Client: I have a nanobody design aimed at an ABM domain-containing protein from Verrucomicrobiota.

The target is: MTTAKPVIVHAGLRVKDGAADEFIKLASSVVEETRKEPGCVRYQLLQDVFDRQTFYFFEEYADENAYQEHRTKPYMTAFRPERERLLDKYLGVRIMSERFIS

The starting nanobody is: QVQLQESGGGLVQAGGSLRLSCAASGQTSDILYMGWFRQAPGKEREFVALILMFLGIPYYADSVQGRFTISRDNAETTVYLQMNSLKPEDTAVYYCAAKEIGLGGRPYDFQYWGQGTQVTVSS

The predicted pose of the binder on its target:
């Protein structure tokens, strides 16, 4: 078993009024492709129950290399300008690792 | 529901080219992938190519990389397979396939299939 340190990413954003359905279609392409990456442990698109324009990505990668490889995928390169076009505002990105006391 | 209609198959000499088309009709706005599979007599159906319908990213089987090109027409929900430098081993029935957003199951578990179009490459 490897002792690699997983990389955890939480990213939030709010899309423009009327853009949620289009954003879901574009982001669904990214979700399905990212889940095929060998180094992807988890990749979820979440939508706020009450504010339907608000979305979060919950991501986990096996290690830093897996995270960096994900960032270079053609579907990520294609997605970024589409995300920017639909974006109202970013709600923050956290890149984290697990901490514990043994 | 989605219906897929292939066209463009035929007989061609080795080294030649063909262009296959697949037109999708019905409720096509949620189609995530469209692509092509093929089946030669006595063999298992095999993946050829697919395209992400919303982002336009193509994927190819190793056996056709560099010879085949998949593309889409955004206006008509149609995909094309340009097949160049054809070999006798490309002879098969070619099937169009499509997958919708949000349906469960395994990756590349396509829900809609065309009837197939025959491609025959003579030596």
């Amino acid at each position: 078993m490897t002792t690699a340190k997983p990389v955890i990413v939480h990213a939030g954003l709010r899309v423009k009024d009327g853009a949620a359905d289009e954003f879901i279609k574009l982001a669904s392409s990214v979700v399905e492709e990212t889940r095929k990456e060998p180094g992807c442990v988890r990749y979820q698109l979440l939508q706020d129950v009450f504010d339907r324009q608000t979305f979060y990505f919950f991501e986990e990668y096996a290690d830093e290399n897996a995270y960096q490889e994900h960032r270079t995928k053609p579907y990520m390169t294609a997605f970024r300008p589409e995300r920017e076009r639909l974006l109202d505002k970013y709600l923050g990105v956290r890149i984290m690792s697990e901490r514990f006391i043994s | 529901q989605v219906q897929l209609q292939e066209s463009g198959g035929g007989l061609v000499q080795a080294g030649g080219s063909l262009r296959l088309s697949c037109a999708a009709s019905g409720q096509t706005s949620d189609i995530l992938y469209m692509g092509w599979f093929r089946q030669a007599p006595g063999k298992e159906r095999e993946f050829v190519a697919l395209i992400l319908m919303f982002l336009g990213i193509p994927y190819y089987a190793d056996s056709v990389q560099g010879r085949f090109t998949i593309s889409r027409d955004n206006a008509e929900t149609t995909v094309y397979l340009q097949m160049n430098s054809l070999k006798p081993e490309d002879t098969a029935v070619y099937y169009c396939a499509a997958k919708e957003i949000g349906l469960g199951g395994r990756p590349y578990d396509f829900q809609y299939w065309g009837q197939g179009t025959q491609v025959t490459v003579s030596s």

How does it sit on the target?

Consultant: The model finds no convincing placement for it. Every structure and binding effect here is computed, with no assay behind it. Mutations are always in the nanobody, numbered sequentially along the chain rather than by an antibody scheme.

Client: What does Tyr33Lys + Lys99Arg do?

Consultant: Predicted affinity rises, and this variant becomes the current lead. The nanobody now settles against the target's helices, with Arg99 in CDR3 forming a salt bridge to the target's Glu32. Lys33 in CDR1 lies near the target's Lys36, a like charge. The bridge plausibly helps anchor the complex, though neither mutation is tested alone.

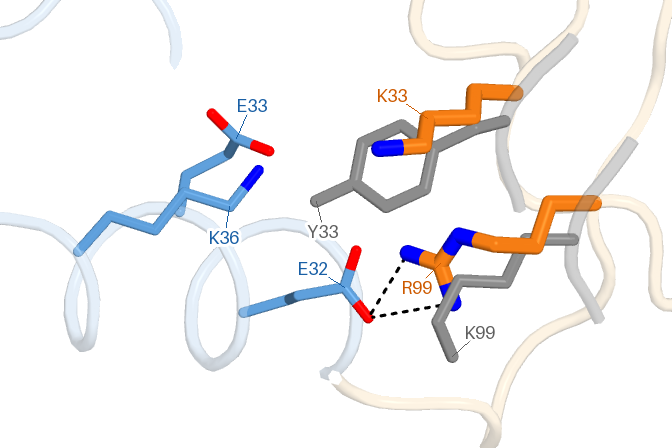
Tyr33Lys + Lys99Arg by the target's Glu32, Glu33 and Lys36, with old side chains gray, new ones orange and target residues blue. Only one of the repeated predictions is pictured each time, with dashes for its possible hydrogen bonds; the text counts only contacts that most of the models share.

Client: How about Phe54Leu + Ile57Val, in CDR2?

Consultant: Predicted affinity holds about level, so the current lead stays. Leu54 rests against the target's Lys25 and Leu26, as the phenylalanine does. The shorter Val57 keeps the target's Pro74 and Tyr75 but no longer reaches Ala78, and the binder's Leu55 loses touch with the target's Ser29.

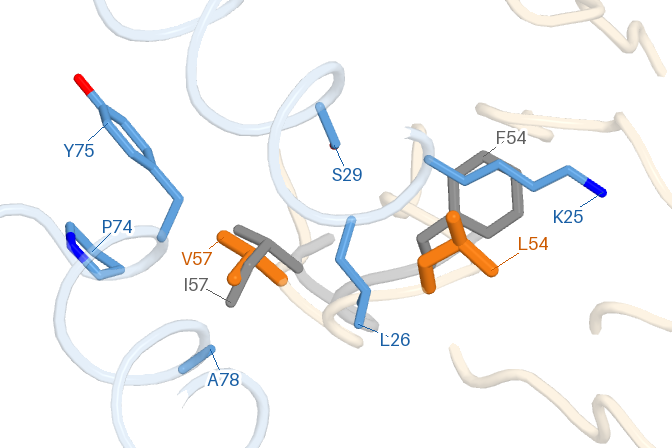
Phe54Leu + Ile57Val with the target's Lys25, Leu26, Ser29, Pro74, Tyr75 and Ala78.

Client: And Phe54Arg?

Consultant: It is predicted to weaken binding sharply, leaving no reliable pose. Phe54 lies against the target's Lys25 and Leu26, so arginine probably brings positive charge beside a lysine while giving up a hydrophobic contact.

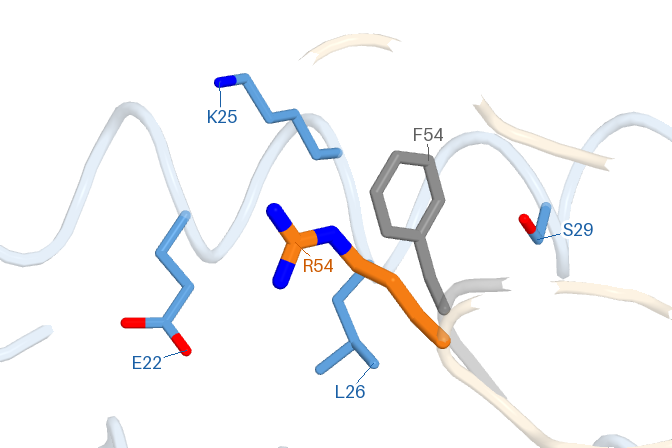
Phe54Arg with the target's Glu22, Lys25, Leu26 and Ser29.

Client: What about Ile57Val alone?

Consultant: Predicted affinity rises, and the current lead takes on Val57. It again touches the target's Pro74 and Tyr75 and gives up Ala78. Losing a contact doesn't explain a gain, though the smaller side chain may fit more comfortably. The comparison also suggests that Phe54Leu cancels this benefit in the earlier pair.

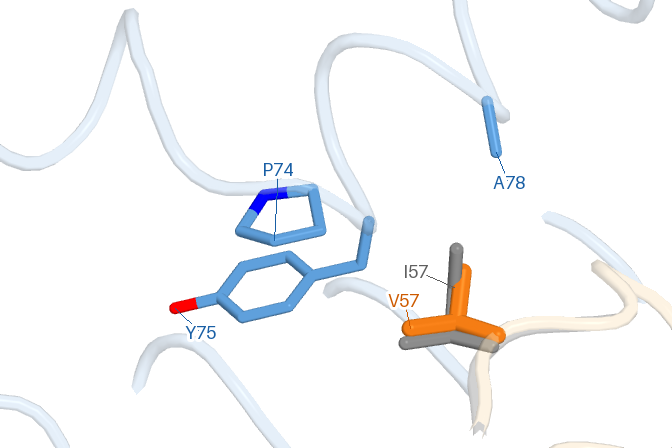
Ile57Val with the target's Pro74, Tyr75 and Ala78.

Client: What happens with Asp30Tyr + Leu55Tyr?

Consultant: Predicted affinity falls steeply, and the placement becomes uncertain. In the current lead, Asp30 in CDR1 forms a salt bridge with the target's Lys25, while Leu55 nestles among the target's Leu26, Ser29, Tyr75, Ala78 and Phe79. One tyrosine removes the charge pair and the other may crowd a largely hydrophobic pocket. Either could be responsible.

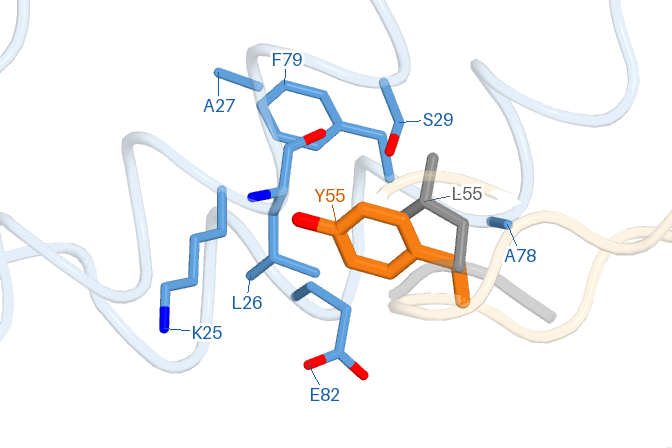
Leu55Tyr, laid onto the earlier design's pose, with the target's Lys25, Leu26, Ala27, Ser29, Ala78, Phe79 and Glu82.

Client: And Lys33Arg + Arg99Glu?

Consultant: This variant is predicted to weaken binding. Arg33 gains salt bridges to the target's Glu32 and Glu33, though it remains near Lys36. Meanwhile, binder position 99 trades its bridge with the target's Glu32 for two acids side by side, a repulsion that may outweigh the new pairing.

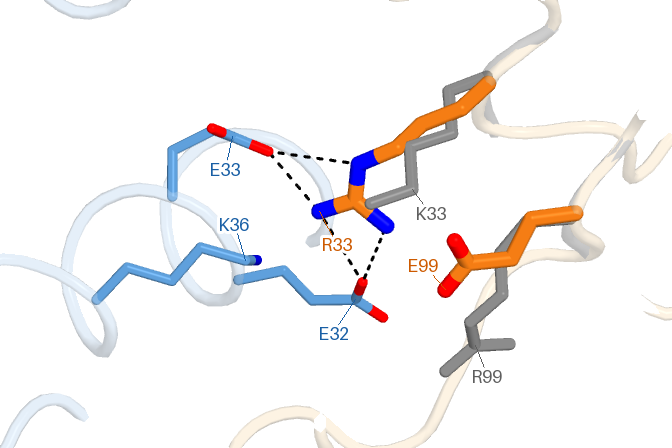
Lys33Arg + Arg99Glu with the target's Glu32, Glu33 and Lys36.

Client: What does Leu55Phe + Val57Ile give?

Consultant: A large fall in predicted affinity, with no dependable pose. Both mutations add bulk, at the pocket around the target's Leu26 and Phe79 and beside its Pro74 and Tyr75. Isoleucine at 57 is compatible with a pose in earlier designs, so I suspect the phenylalanine, or the two crowding together.

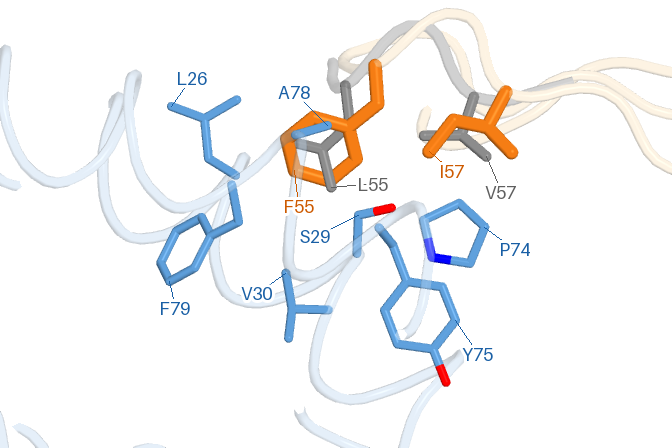
Leu55Phe + Val57Ile with the target's Leu26, Ser29, Val30, Pro74, Tyr75, Ala78 and Phe79.

Client: How does Leu32Pro + Phe54Leu fare?

Consultant: Predicted affinity falls. Leu32 in CDR1 leans on the target's Ser29 and Glu32, whereas proline only grazes Ser29 and also constrains the backbone. Leu54 still meets the target's Lys25 and Leu26, but it is already suspect, so both mutations may contribute.

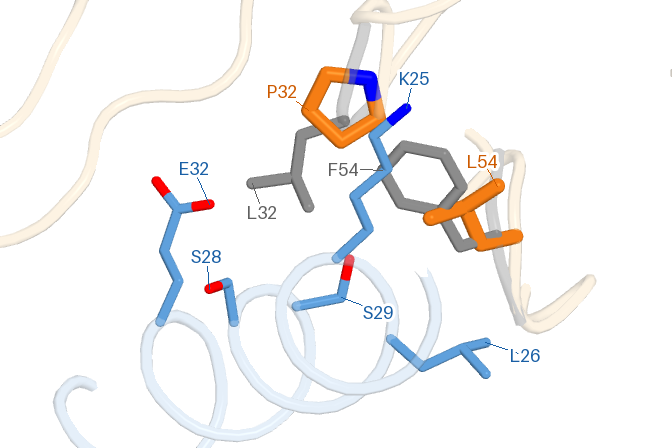
Leu32Pro + Phe54Leu with the target's Lys25, Leu26, Ser28, Ser29 and Glu32.

Client: And Arg99Tyr + Tyr108Gly, in CDR3?

Consultant: The pair is predicted to weaken binding. Tyr99 touches and hydrogen-bonds to the target's Glu32, but cannot offer arginine's opposite charge. Gly108 loses the tyrosine's contact with that same glutamate, and the binder's Ile101 shifts from the target's Lys25 to Ser28. The lost salt bridge is a plausible cause, though it isn't isolated.

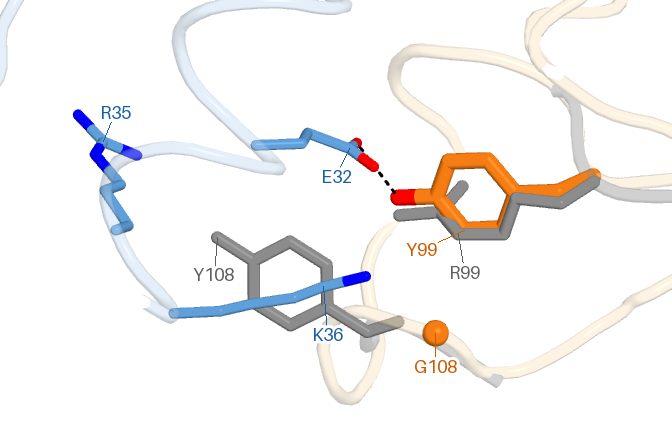
Arg99Tyr + Tyr108Gly with the target's Glu32, Arg35 and Lys36.

Client: What about Leu52Asp + Tyr59Phe?

Consultant: Predicted affinity falls a long way, and the model can no longer place the nanobody with confidence. Both CDR2 residues face the target's Glu33, with Leu52 lying against it and Tyr59 hydrogen-bonding to it. Aspartate would set a negative charge beside that acid, and phenylalanine lacks the hydroxyl for the bond.

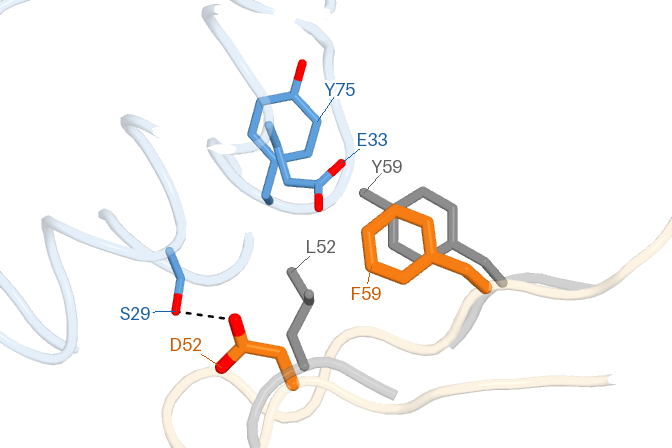
Leu52Asp + Tyr59Phe with the target's Ser29, Glu33 and Tyr75.

Client: And Leu32Tyr + Val57Met?

Consultant: They are predicted to weaken binding greatly, and no clear pose emerges. Leu32 fits against the target's Ser29 and Glu32, and Val57 against its Pro74 and Tyr75. Both replacements are larger and may hold the surfaces apart.

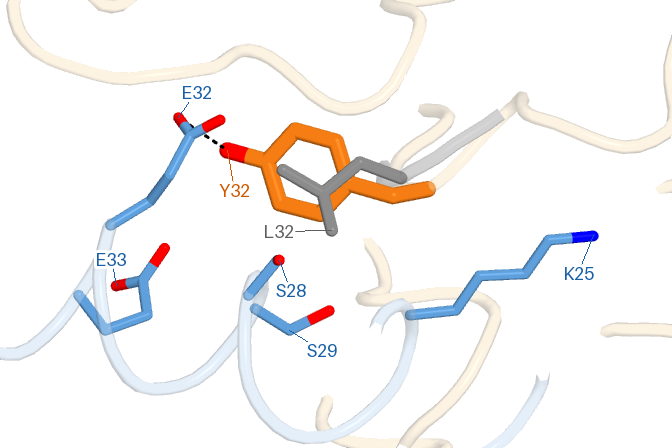
Leu32Tyr with the target's Lys25, Ser28, Ser29, Glu32 and Glu33.

Client: What comes of Gly105Arg + Tyr108Leu?

Consultant: Predicted affinity is essentially unchanged, and the current lead stands. Arg105 puts a like charge near the target's Arg35, where glycine makes no lasting contact. Leu108 gives up the tyrosine's contact with the target's Glu32, and the binder's Ile101 picks up the target's Ser28. Unless these effects offset one another, the Tyr108 ring contributes little.

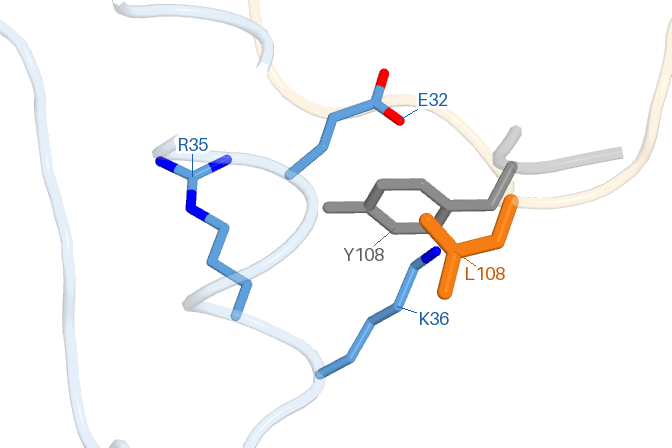
Tyr108Leu with the target's Glu32, Arg35 and Lys36.

Client: And Leu103Ala + Tyr108Asp?

Consultant: Predicted affinity rises substantially, making this the current lead. Asp108 exchanges the tyrosine's contact with the target's Glu32 for a salt bridge to its Lys36, and the binder's Pro107 now rests on that lysine too. Position 103 has no persistent target contact before or after. The new charge pair is the likeliest explanation, but an indirect effect of Ala103 on the loop remains possible.

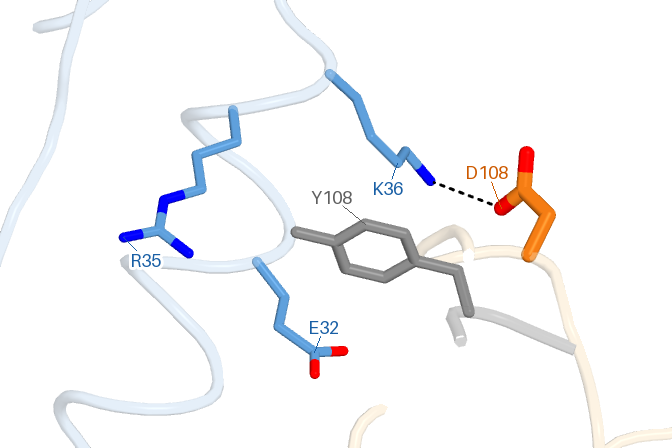
Tyr108Asp with the target's Glu32, Arg35 and Lys36.

Client: What about Leu55Phe + Ile101Pro?

Consultant: This variant is predicted to weaken binding severely. Phe55 keeps the leucine's contacts with the target's Leu26, Ser29, Ala78 and Phe79 and adds Val30. Pro101 loses the isoleucine's hold on the target's Lys25 and merely brushes Glu32. The binder's Pro107 gains the target's Glu32, but the binder's Ser29 loses its backbone hydrogen bond to Lys25, and the binder's Leu32 leaves the target's Ser28. Either a wedging ring or a reshaped CDR3 could loosen CDR1 this way.

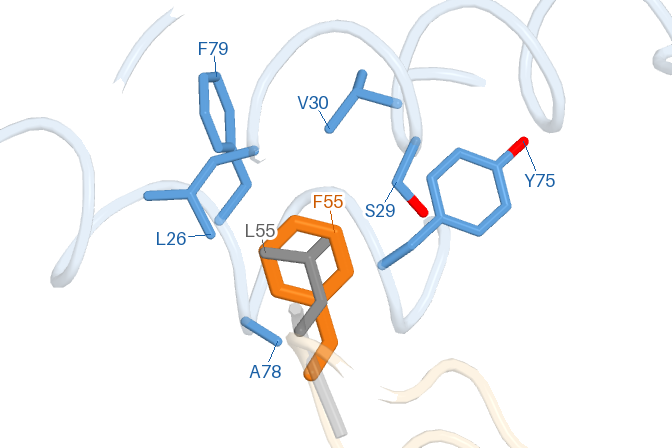
Leu55Phe with the target's Leu26, Ser29, Val30, Tyr75, Ala78 and Phe79.

Client: How does Leu32Val + Arg99Phe do?

Consultant: Predicted affinity falls heavily, with no trustworthy placement. Valine may be too short to match the contacts of Leu32 with the target's Ser28, Ser29 and Glu32, and phenylalanine cannot form the salt bridge of Arg99. Both mutations thus threaten the grip on the target's Glu32.

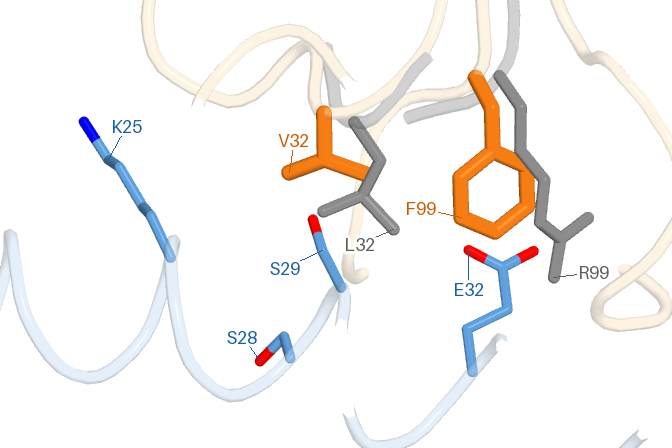
Leu32Val + Arg99Phe with the target's Lys25, Ser28, Ser29 and Glu32.

Client: And Lys33Arg + Phe54Leu?

Consultant: Together they are predicted to weaken binding by a wide margin. In the current lead, Lys33 bridges to the target's Glu33 while lying near Lys36, and arginine does the same. Leu54 keeps the target's Lys25 and Leu26, although the binder's Leu55 slips off Leu26. Such modest contact changes don't account for so large a loss.

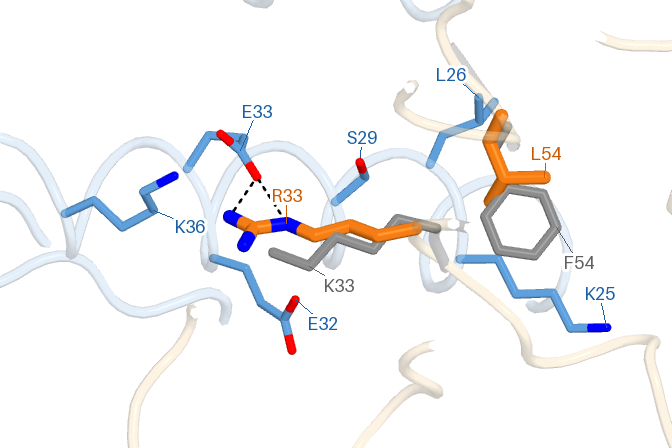
Lys33Arg + Phe54Leu with the target's Lys25, Leu26, Ser29, Glu32, Glu33 and Lys36.

Client: Which design comes out best overall?

Consultant: The one carrying Tyr33Lys + Ile57Val + Lys99Arg + Leu103Ala + Tyr108Asp. Its predicted affinity is far above the start's, and the modelled interface is moderately confident.

Its sequence is: QVQLQESGGGLVQAGGSLRLSCAASGQTSDILKMGWFRQAPGKEREFVALILMFLGVPYYADSVQGRFTISRDNAETTVYLQMNSLKPEDTAVYYCAAREIGAGGRPDDFQYWGQGTQVTVSS

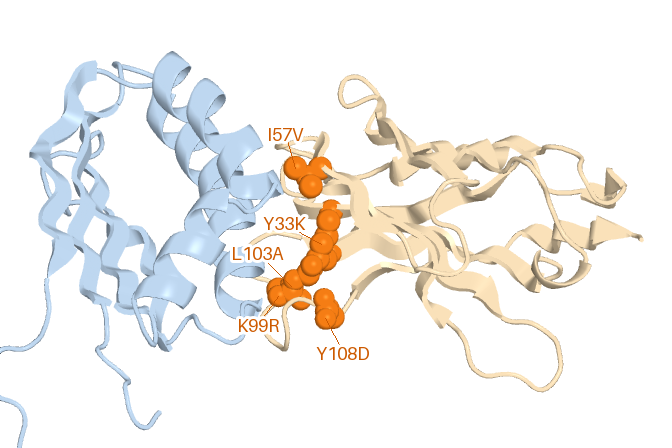
The whole final complex, with the target pale blue, the binder pale orange and side chains that differ from the start as orange spheres.

Client: So what does this target want from a binder?

Consultant: The predictions favor matched charges along one helix, next to a closely fitted hydrophobic patch. The binder's acids, Asp30 and Asp108, pair with the target's Lys25 and Lys36. Its bases, Arg99 and Lys33, pair with the target's Glu32 and Glu33, and the Tyr59 hydroxyl also bonds to Glu33.

For packing, they favor Phe54 against the target's Lys25 and Leu26, Leu55 in the pocket lined by Leu26, Ser29, Ala78 and Phe79, and a small Val57 against Pro74 and Tyr75. The binder's Leu32, Leu52, Ile101 and Pro107 supply further nonpolar contact along the charged helix.

They disfavor arginine or leucine at binder position 54, aromatic rings at 55, an acid at 52, proline at 101, and the replacements tried for Leu32 and Arg99. Most of those come from paired mutations, so the individual blame is an inference. The pattern is to give each target charge an opposite partner and avoid extra bulk where the fit is already close.